Student: One arginine stands out at this site on the target, a DUF4304 domain-containing protein from Mesorhizobium: it sits in a loop, while the rest of the site is helix and strand. The binder is a nanobody.

The target sequence is MAENEHGRIIASQAKIVLKPAGFRRKGQSRIWIADRGFWLSVVEFQPSSWSKGTYLNVAVHWLWGSLPETITFDRFERIGQFVPFESPAQFLPAVDQMAKKVVEIDQVHRSMFPSVQATAKILVNEIAAGRLRRVGGLPRRGGGRFGW

The starting nanobody is QVQLVESGGGVVQTGDSLMLSCTVSGHISDNSLMGWFRQTPRKQREFVAAIHAKVDLEIYGNSVKGRFTVSRDNAKNMVYLRMNSLKPEDTAVYFCAVGKLFSLTNFRESDVDYWGQGTQVTVSS

Co-folded model of the target and the binder:
């Protein structure tokens, strides 16, 4: 997969900022993953069909299911708006800022999800409040490696 | 159990700056947002700005982006709102709020668990 200029800038700036925070690039994709024990911190620099540039998507993938190796965006948010590629000079600092925002968001998620038990309580409360669809399910009570 | 007390409101001129403070008493969880809403007599309460209780994640309403800054001092249990380039449309009662983090980009009135009493900000022409 050959990378165009804006894709190469995304990969290089994401590597500079995200790799020290424990993220690794998934193959040659625009997805970066950090292992946080019972969950993965997931970042996607999503392309547009219509113009060069990127969206920033962040997600959590829960590991308590017996799912295949497919990463699902179990807790998903799009951050900000599409950032067009107009020039390297404009795009490079914009991607740098996006990656730094990911590190901040990862820190929020790490604070929110300190254990399977605490996480289960948060998710139950969010479902009860009508704020979270049950994507990826809840961890099983008393069950398995990630039970609670 | 959580009490919020605002201060710093007053009457200022268009273009002025003003800083609001909120003293947060009681225990708040590490997954809380602390921030500000405002209300004019003819509109529902509008989200202004919020900051995460532990991480420096800041969220701003569209009408105040670039002009207002939210911050906190956890050692003093304070949340601040610095308002720059004030306009007459910023005239409102400003409420300190503490609530749950449900979204990384938005803080809704329904997410708020605790409200302050409000402080009046009036921006003269």
């Amino acid at each position: 997969m050959a990378e165009n200029e804006h894709g190469r800038i995304i990969a290089s700036q994401a590597k500079i900022v995200l790799k020290p925070a424990g993220f690794r690039r998934k193959g040659q994709s625009r997805i970066w993953i950090a292992d946080r024990g019972f969950w993965l911190s997931v970042v996607e620099f999503q392309p547009s069909s219509w113009s060069k540039g990127t969206y920033l998507n962040v997600a959590v993938h829960w590991l308590w299911g017996s799912l295949p190796e497919t990463i699902t965006f179990d807790r998903f948010e799009r951050i900000g708006q599409f950032v067009p590629f107009e020039s390297p000079a404009q795009f490079l600092p914009a991607v740098d800022q996006m990656a730094k925002k990911v590190v901040e968001i990862d820190q929020v998620h790490r604070s929110m999800f300190p254990s399977v038990q605490a996480t289960a309580k948060i998710l139950v409360n969010e479902i009860a409040a009508g704020r979270l669809r049950r994507v990826g399910g809840l961890p099983r009570r008393g069950g398995g490696r990630f039970g609670w | 159990q959580v009490q919020l007390v605002e201060s710093g409101g007053g009457v200022v001129q268009t273009g002025d700056s003003l800083m609001l403070s909120c003293t947060v008493s009681g225990h708040i969880s590490d997954n809380s947002l602390m921030g500000w809403f405002r209300q004019t007599p003819r509109k529902q309460r509008e989200f202004v700005a919020a900051i995460h209780a532990k991480v420096d994640l800041e969220i701003y309403g569209n009408s105040v982006k670039g002009r207002f800054t939210v911050s906190r001092d956890n050692a003093k249990n304070m949340v601040y709102l610095r308002m720059n380039s004030l306009k007459p449309e910023d005239t409102a009662v400003y409420f300190c709020a503490v609530g749950k983090l449900f979204s990384l980009t938005n803080f809704r009135e329904s997410d708020v668990d605790y409200w302050g009493q409000g402080t009046q900000v009036t921006v003269s022409s």

How do they meet?

Tutor: That arginine is target R131. In the nanobody's CDR3 loop, D111 forms a salt bridge with it, while F102 and R108 lie against it. Binder S103, L104 and T105 meet a target strand at E77 and I79, and CDR1 and CDR2 rest on the helical surface around target V108 and M112. Numbering runs sequentially along each chain, without an antibody scheme. All structures and binding outcomes here are computed, and none is measured.

Student: Explain how D30A+F102Y changes binding to the target.

Tutor: It boosts predicted binding greatly, and this candidate becomes the running best. In CDR1, A30 settles against target S111, which D30 only grazes. Y102 keeps the phenylalanine's contacts with target E126 and R131, and binder L57 gains packing on target E104 and I105. Shedding a charge may help, or a hydroxyl may suit the ring's charged neighbours, but neither mutation can be credited alone.

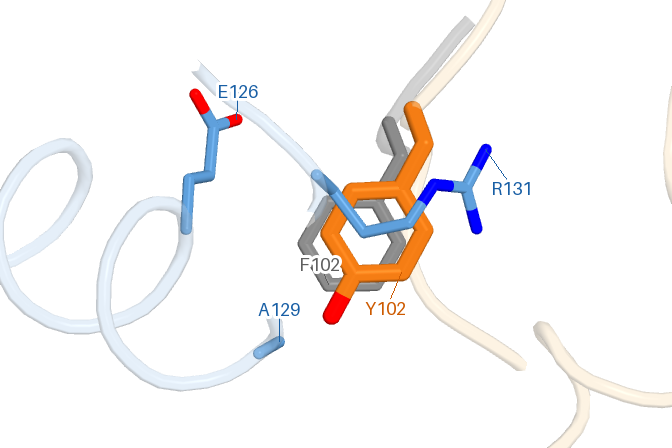
F102Y beside target E126, A129 and R131, with the old side chain gray, the new one orange and target residues blue. These views use one predicted model apiece and draw its polar contacts as dashes; the text follows the consensus of the predictions, so the two can differ.

Student: Should I expect V55I to leave binding intact, or change it?

Tutor: Expect a change, much for the worse. In CDR2, V55 sits against target Q107 and V108, whereas the isoleucine candidate has no reliable bound arrangement. Both side chains are hydrophobic, so the helix may leave little room for an extra carbon.

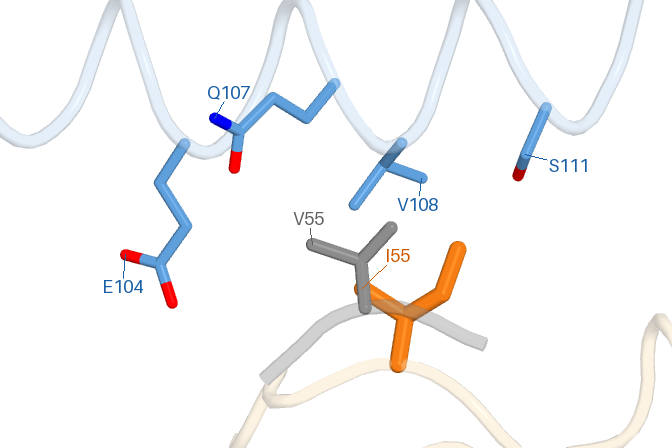
V55I beside target E104, Q107, V108 and S111.

Student: Assuming A30G+N31A were built, would it beat the running best?

Tutor: Probably not; it is predicted to fall far short. Binder A30 and N31 rest on target S111 and M112 respectively, and with both trimmed, the nanobody cannot be placed with confidence. Lost contact surface or a floppier CDR1 could be responsible.

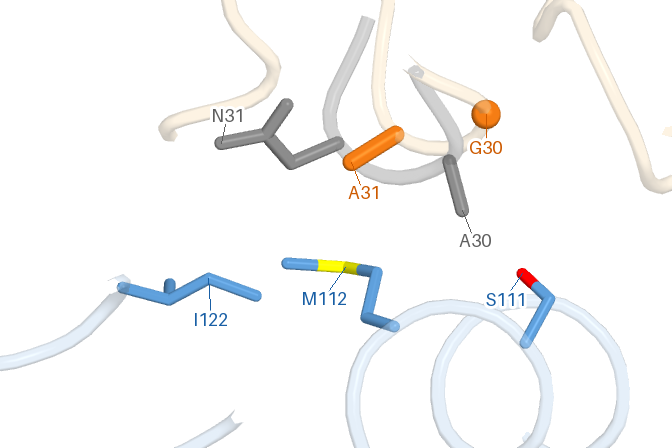
A30G+N31A overlaid on the earlier pose, with target S111, M112 and I122.

Student: Does V55S+S103H leave binding intact?

Tutor: No, it severely impairs modelled binding. It replaces both the valine against target Q107 and V108 and the CDR3 serine that hydrogen-bonds to target E77, and no trustworthy complex emerges. Serine offers less hydrophobic surface than valine, and histidine may crowd the strand, so either could be at fault.

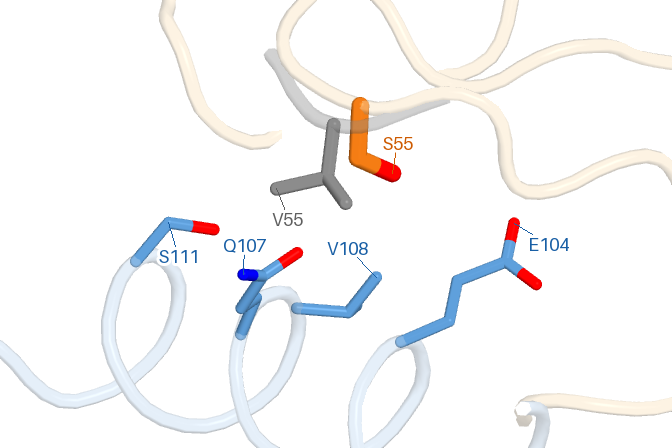
V55S beside target E104, Q107, V108 and S111.

Student: Would V55D strengthen how the binder grips the target?

Tutor: No, the predicted grip is far weaker, and the docking becomes uncertain. Aspartate would put a negative charge against hydrophobic target V108 and near target E104. Taken together, the substitutions here suggest a need for something both small and nonpolar.

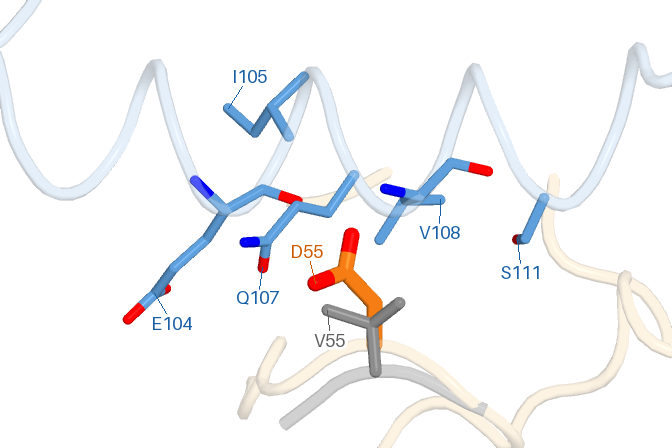
V55D overlaid on the earlier pose, with target E104, Q107 and V108.

Student: True or false: compared with the running best, L101I+R108Y changes binding very little.

Tutor: False; computed binding deteriorates sharply. In CDR3, I101 presses on target V108 and M112, which leucine only skims, and Y108 lies against target R131, removing a close pairing of positive charges. New backbone hydrogen bonds link binder D56 to target K101 and binder Y102 to target R75. However, binder A30, V55 and L57 lose their packing on target S111, V108 and E104 respectively. Those losses along the helix may outweigh the gains.

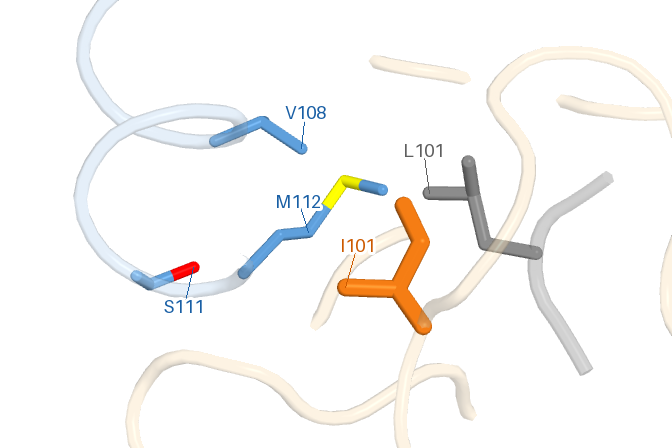
L101I beside target V108, S111 and M112.

Student: Explain briefly how L101I alone changes binding.

Tutor: It erodes predicted binding badly. I101 again sits more closely on target M112, and binder N31 and Y102 gain hydrogen bonds. Yet binder A30 comes off target S111, and binder L57 off target E104 and I105. Branching nearer the backbone may shift how the nanobody sits. This mutation is harmful by itself, so the effect of R108Y stays unknown.

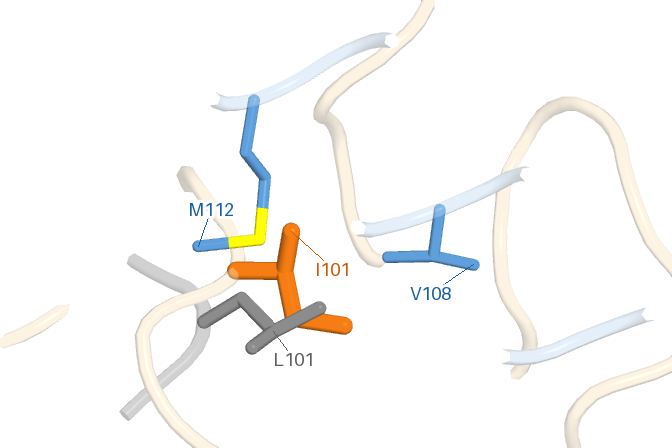
L101I beside target V108 and M112.

Student: Should I expect R108Q to preserve binding, or change it?

Tutor: Expect a large change for the worse. Binder R108 lies near target R131, so a neutral glutamine might seem a relief, but this candidate finds no dependable position on the target. The contacts don't explain why.

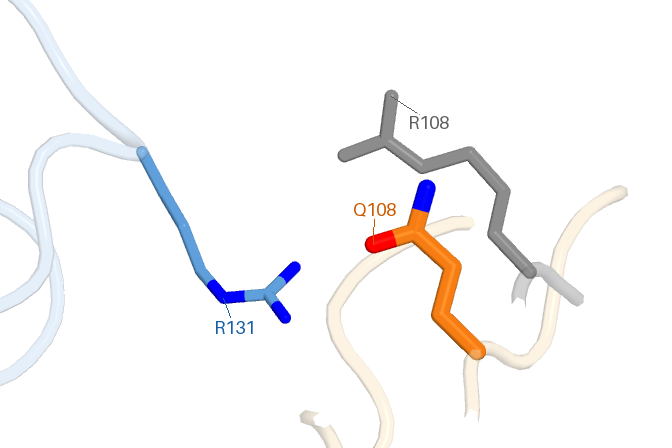
R108Q beside target R131.

Student: If A30D+L57T were built, would it outdo the running best?

Tutor: Probably not; it falls short in the predictions. Restoring D30 loosens the contact with target S111. In CDR2, T57 hydrogen-bonds to target K101 and E104 and still rests on E104 and V108, but lacks leucine's contact with target I105. Binder E58 adds a backbone hydrogen bond to target K101. Polar bonds may be a poor trade for hydrophobic coverage, though A30D could share the blame.

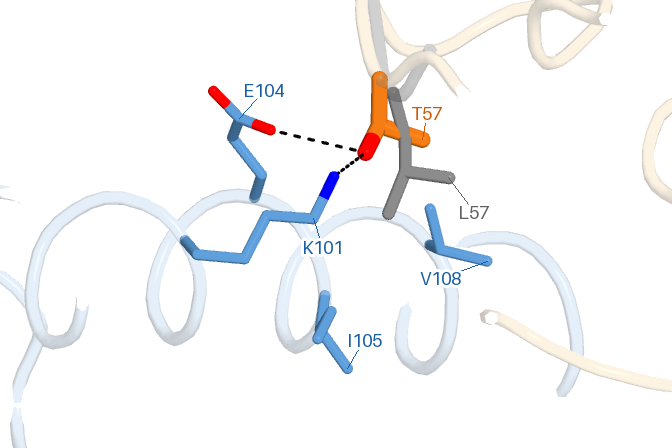
L57T beside target K101, E104, I105 and V108.

Student: Does T105S leave binding intact?

Tutor: No, it is predicted to impair binding heavily. Binder T105 hydrogen-bonds to target E77 through both backbone and side chain, and leans on target I79. Serine keeps the hydroxyl, yet gives no convincing complex. Threonine's methyl group probably matters, by covering I79 or by holding the hydroxyl in place.

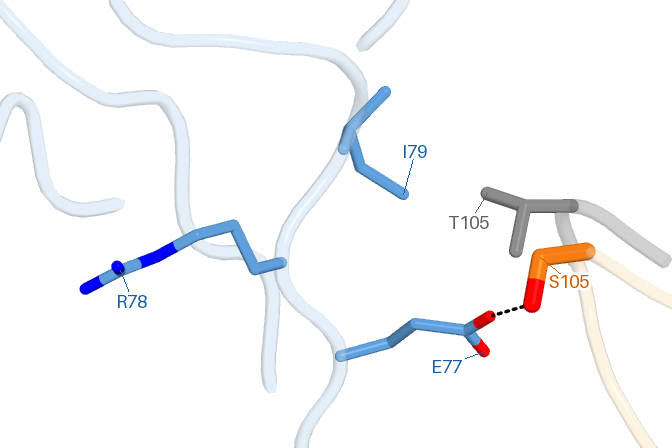
T105S beside target E77, R78 and I79.

Student: Would H52W strengthen the binder's grip?

Tutor: No, it greatly weakens the modelled grip. In CDR2, H52 rests on target V108, as do binder V55 and L57. With tryptophan the binding geometry is unresolved, plausibly because the larger ring cannot fit into that shared space.

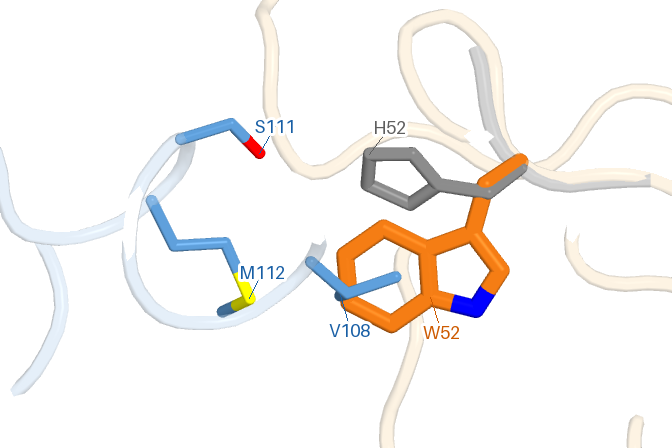
H52W overlaid on the earlier pose, with target V108, S111 and M112.

Student: True or false: L101Y+L104M makes little difference relative to the running best.

Tutor: False; predicted binding drops steeply. Binder L101 lightly touches target R75, V108, M112 and E126. Binder L104 spans strand and helix, contacting target E77, I79 and I105, with a backbone hydrogen bond to E77. The new contacts are too uncertain to read. Tyrosine may be too bulky, or flexible methionine may fill leucine's place poorly.

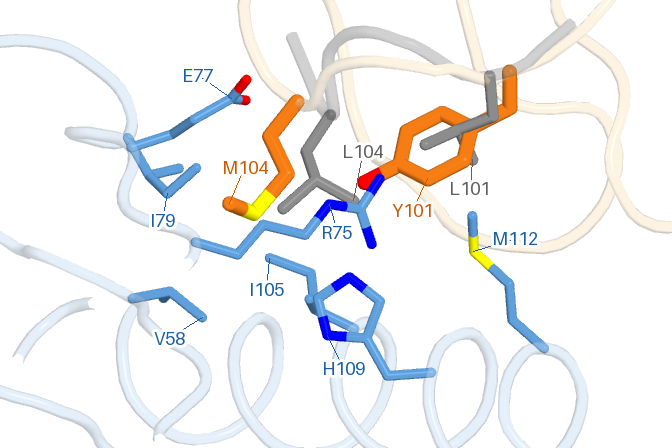
L101Y+L104M among target R75, E77, I79, I105 and M112.

Student: How does L57D change binding?

Tutor: It erodes computed binding severely. Binder L57 covers target E104, I105 and V108, while the aspartate candidate has no well-defined placement. A carboxylate would probably be repelled by E104 and poorly solvated against the hydrophobic residues. That agrees with the loss in the candidate carrying L57T.

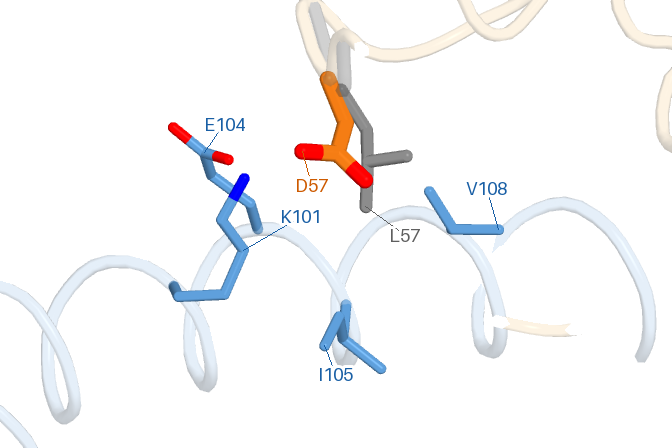
L57D overlaid on the earlier pose, with target K101, E104, I105 and V108.

Student: Should I expect Y102L+T105S to leave binding as it is, or change it?

Tutor: Expect it to become much worse. The binder gives up the ring against target E126 and R131 along with the threonine against target I79, and no reliable complex results. Since T105S is so damaging alone, this says little about leucine at binder position 102.

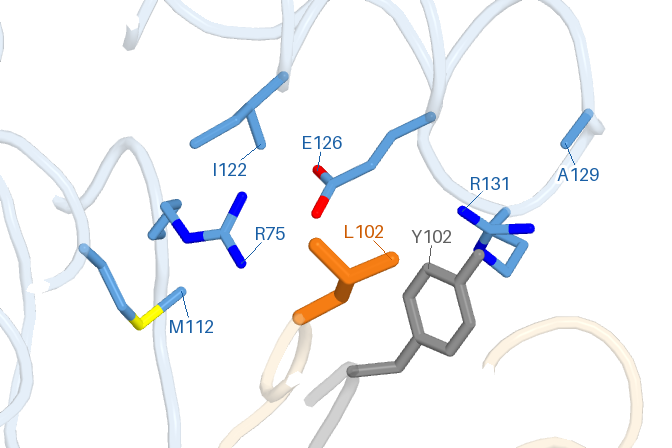
Y102L among target R75, I122, E126 and R131.

Student: Assuming D56G were built, would it beat the running best?

Tutor: Most likely, yes; predicted binding improves, and it becomes the running best. In CDR2, D56 only brushes target E104, and glycine has no lasting target contact. Over in CDR1, A30 leaves target S111, while binder N31 packs against that serine and hydrogen-bonds to its backbone and side chain. Removing an acid near E104, or freeing the loop's backbone, may let the nanobody settle better.

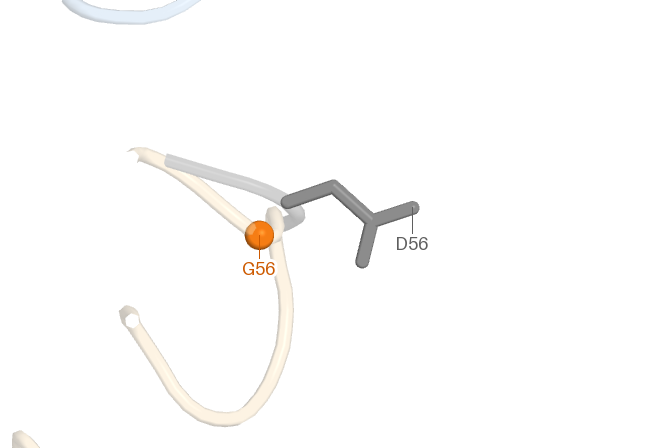
D56G, with no target residue close enough to be drawn.

Student: Does L101P leave binding intact?

Tutor: No, it impairs predicted binding. Leucine now rests on target M112, and proline does too. Binder Y102 gains contacts with target R75 and I122, but binder L104 trades its packing on target E77 and I79 for V108, and binder N31 loses its bond to the backbone of target S111. Proline may reshape CDR3. As with isoleucine, the cost seems to appear away from the mutation itself.

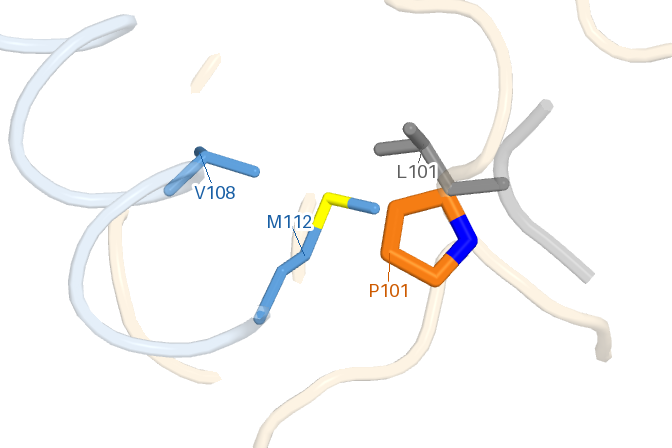
L101P beside target V108 and M112.

Student: Which design is best overall?

Tutor: The one carrying D30A+D56G+F102Y. It is predicted to bind far better than the start, with a confidently modelled interface.

Its sequence is QVQLVESGGGVVQTGDSLMLSCTVSGHISANSLMGWFRQTPRKQREFVAAIHAKVGLEIYGNSVKGRFTVSRDNAKNMVYLRMNSLKPEDTAVYFCAVGKLYSLTNFRESDVDYWGQGTQVTVSS

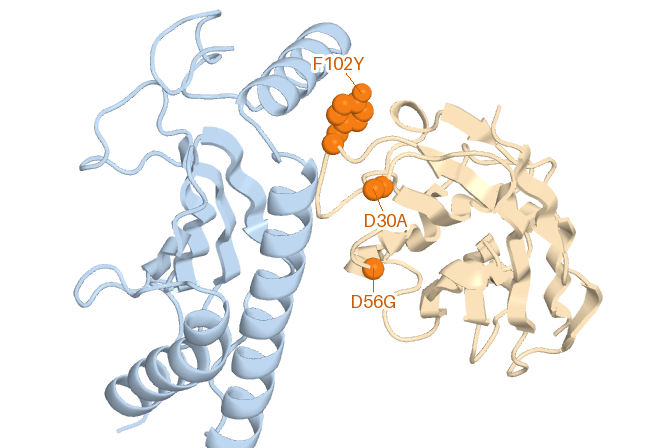
The whole final complex, with the target pale blue, the binder pale orange and the side chains that differ from the start as orange spheres.

Student: So what does this target want from a binder?

Tutor: The predictions favor snug, largely nonpolar packing around target V108: a modest ring at binder H52, a small hydrophobic side chain at V55 and a longer one at L57, with glycine preferred over aspartate between those last two. Further along, they favor a design with binder A30, an amide at N31 bonding to target S111, and leucine at binder 101 beside target M112.

At the target's strand, they favor keeping the hydroxyls of binder S103 and T105 for target E77, with binder L104 and T105 covering target I79. Around target R131, the best design has aromatic Y102, a hydrogen bond from S110 and a salt bridge from D111, though their separate contributions are untested. Binder R108 is favored over glutamine despite its charge.

The predictions argue against acids at binder 55 and 57, extra bulk at 52 and 55, replacing L101, and trimming T105 to serine. A new local contact is a poor guide if existing packing on the helix or strand is lost along with it.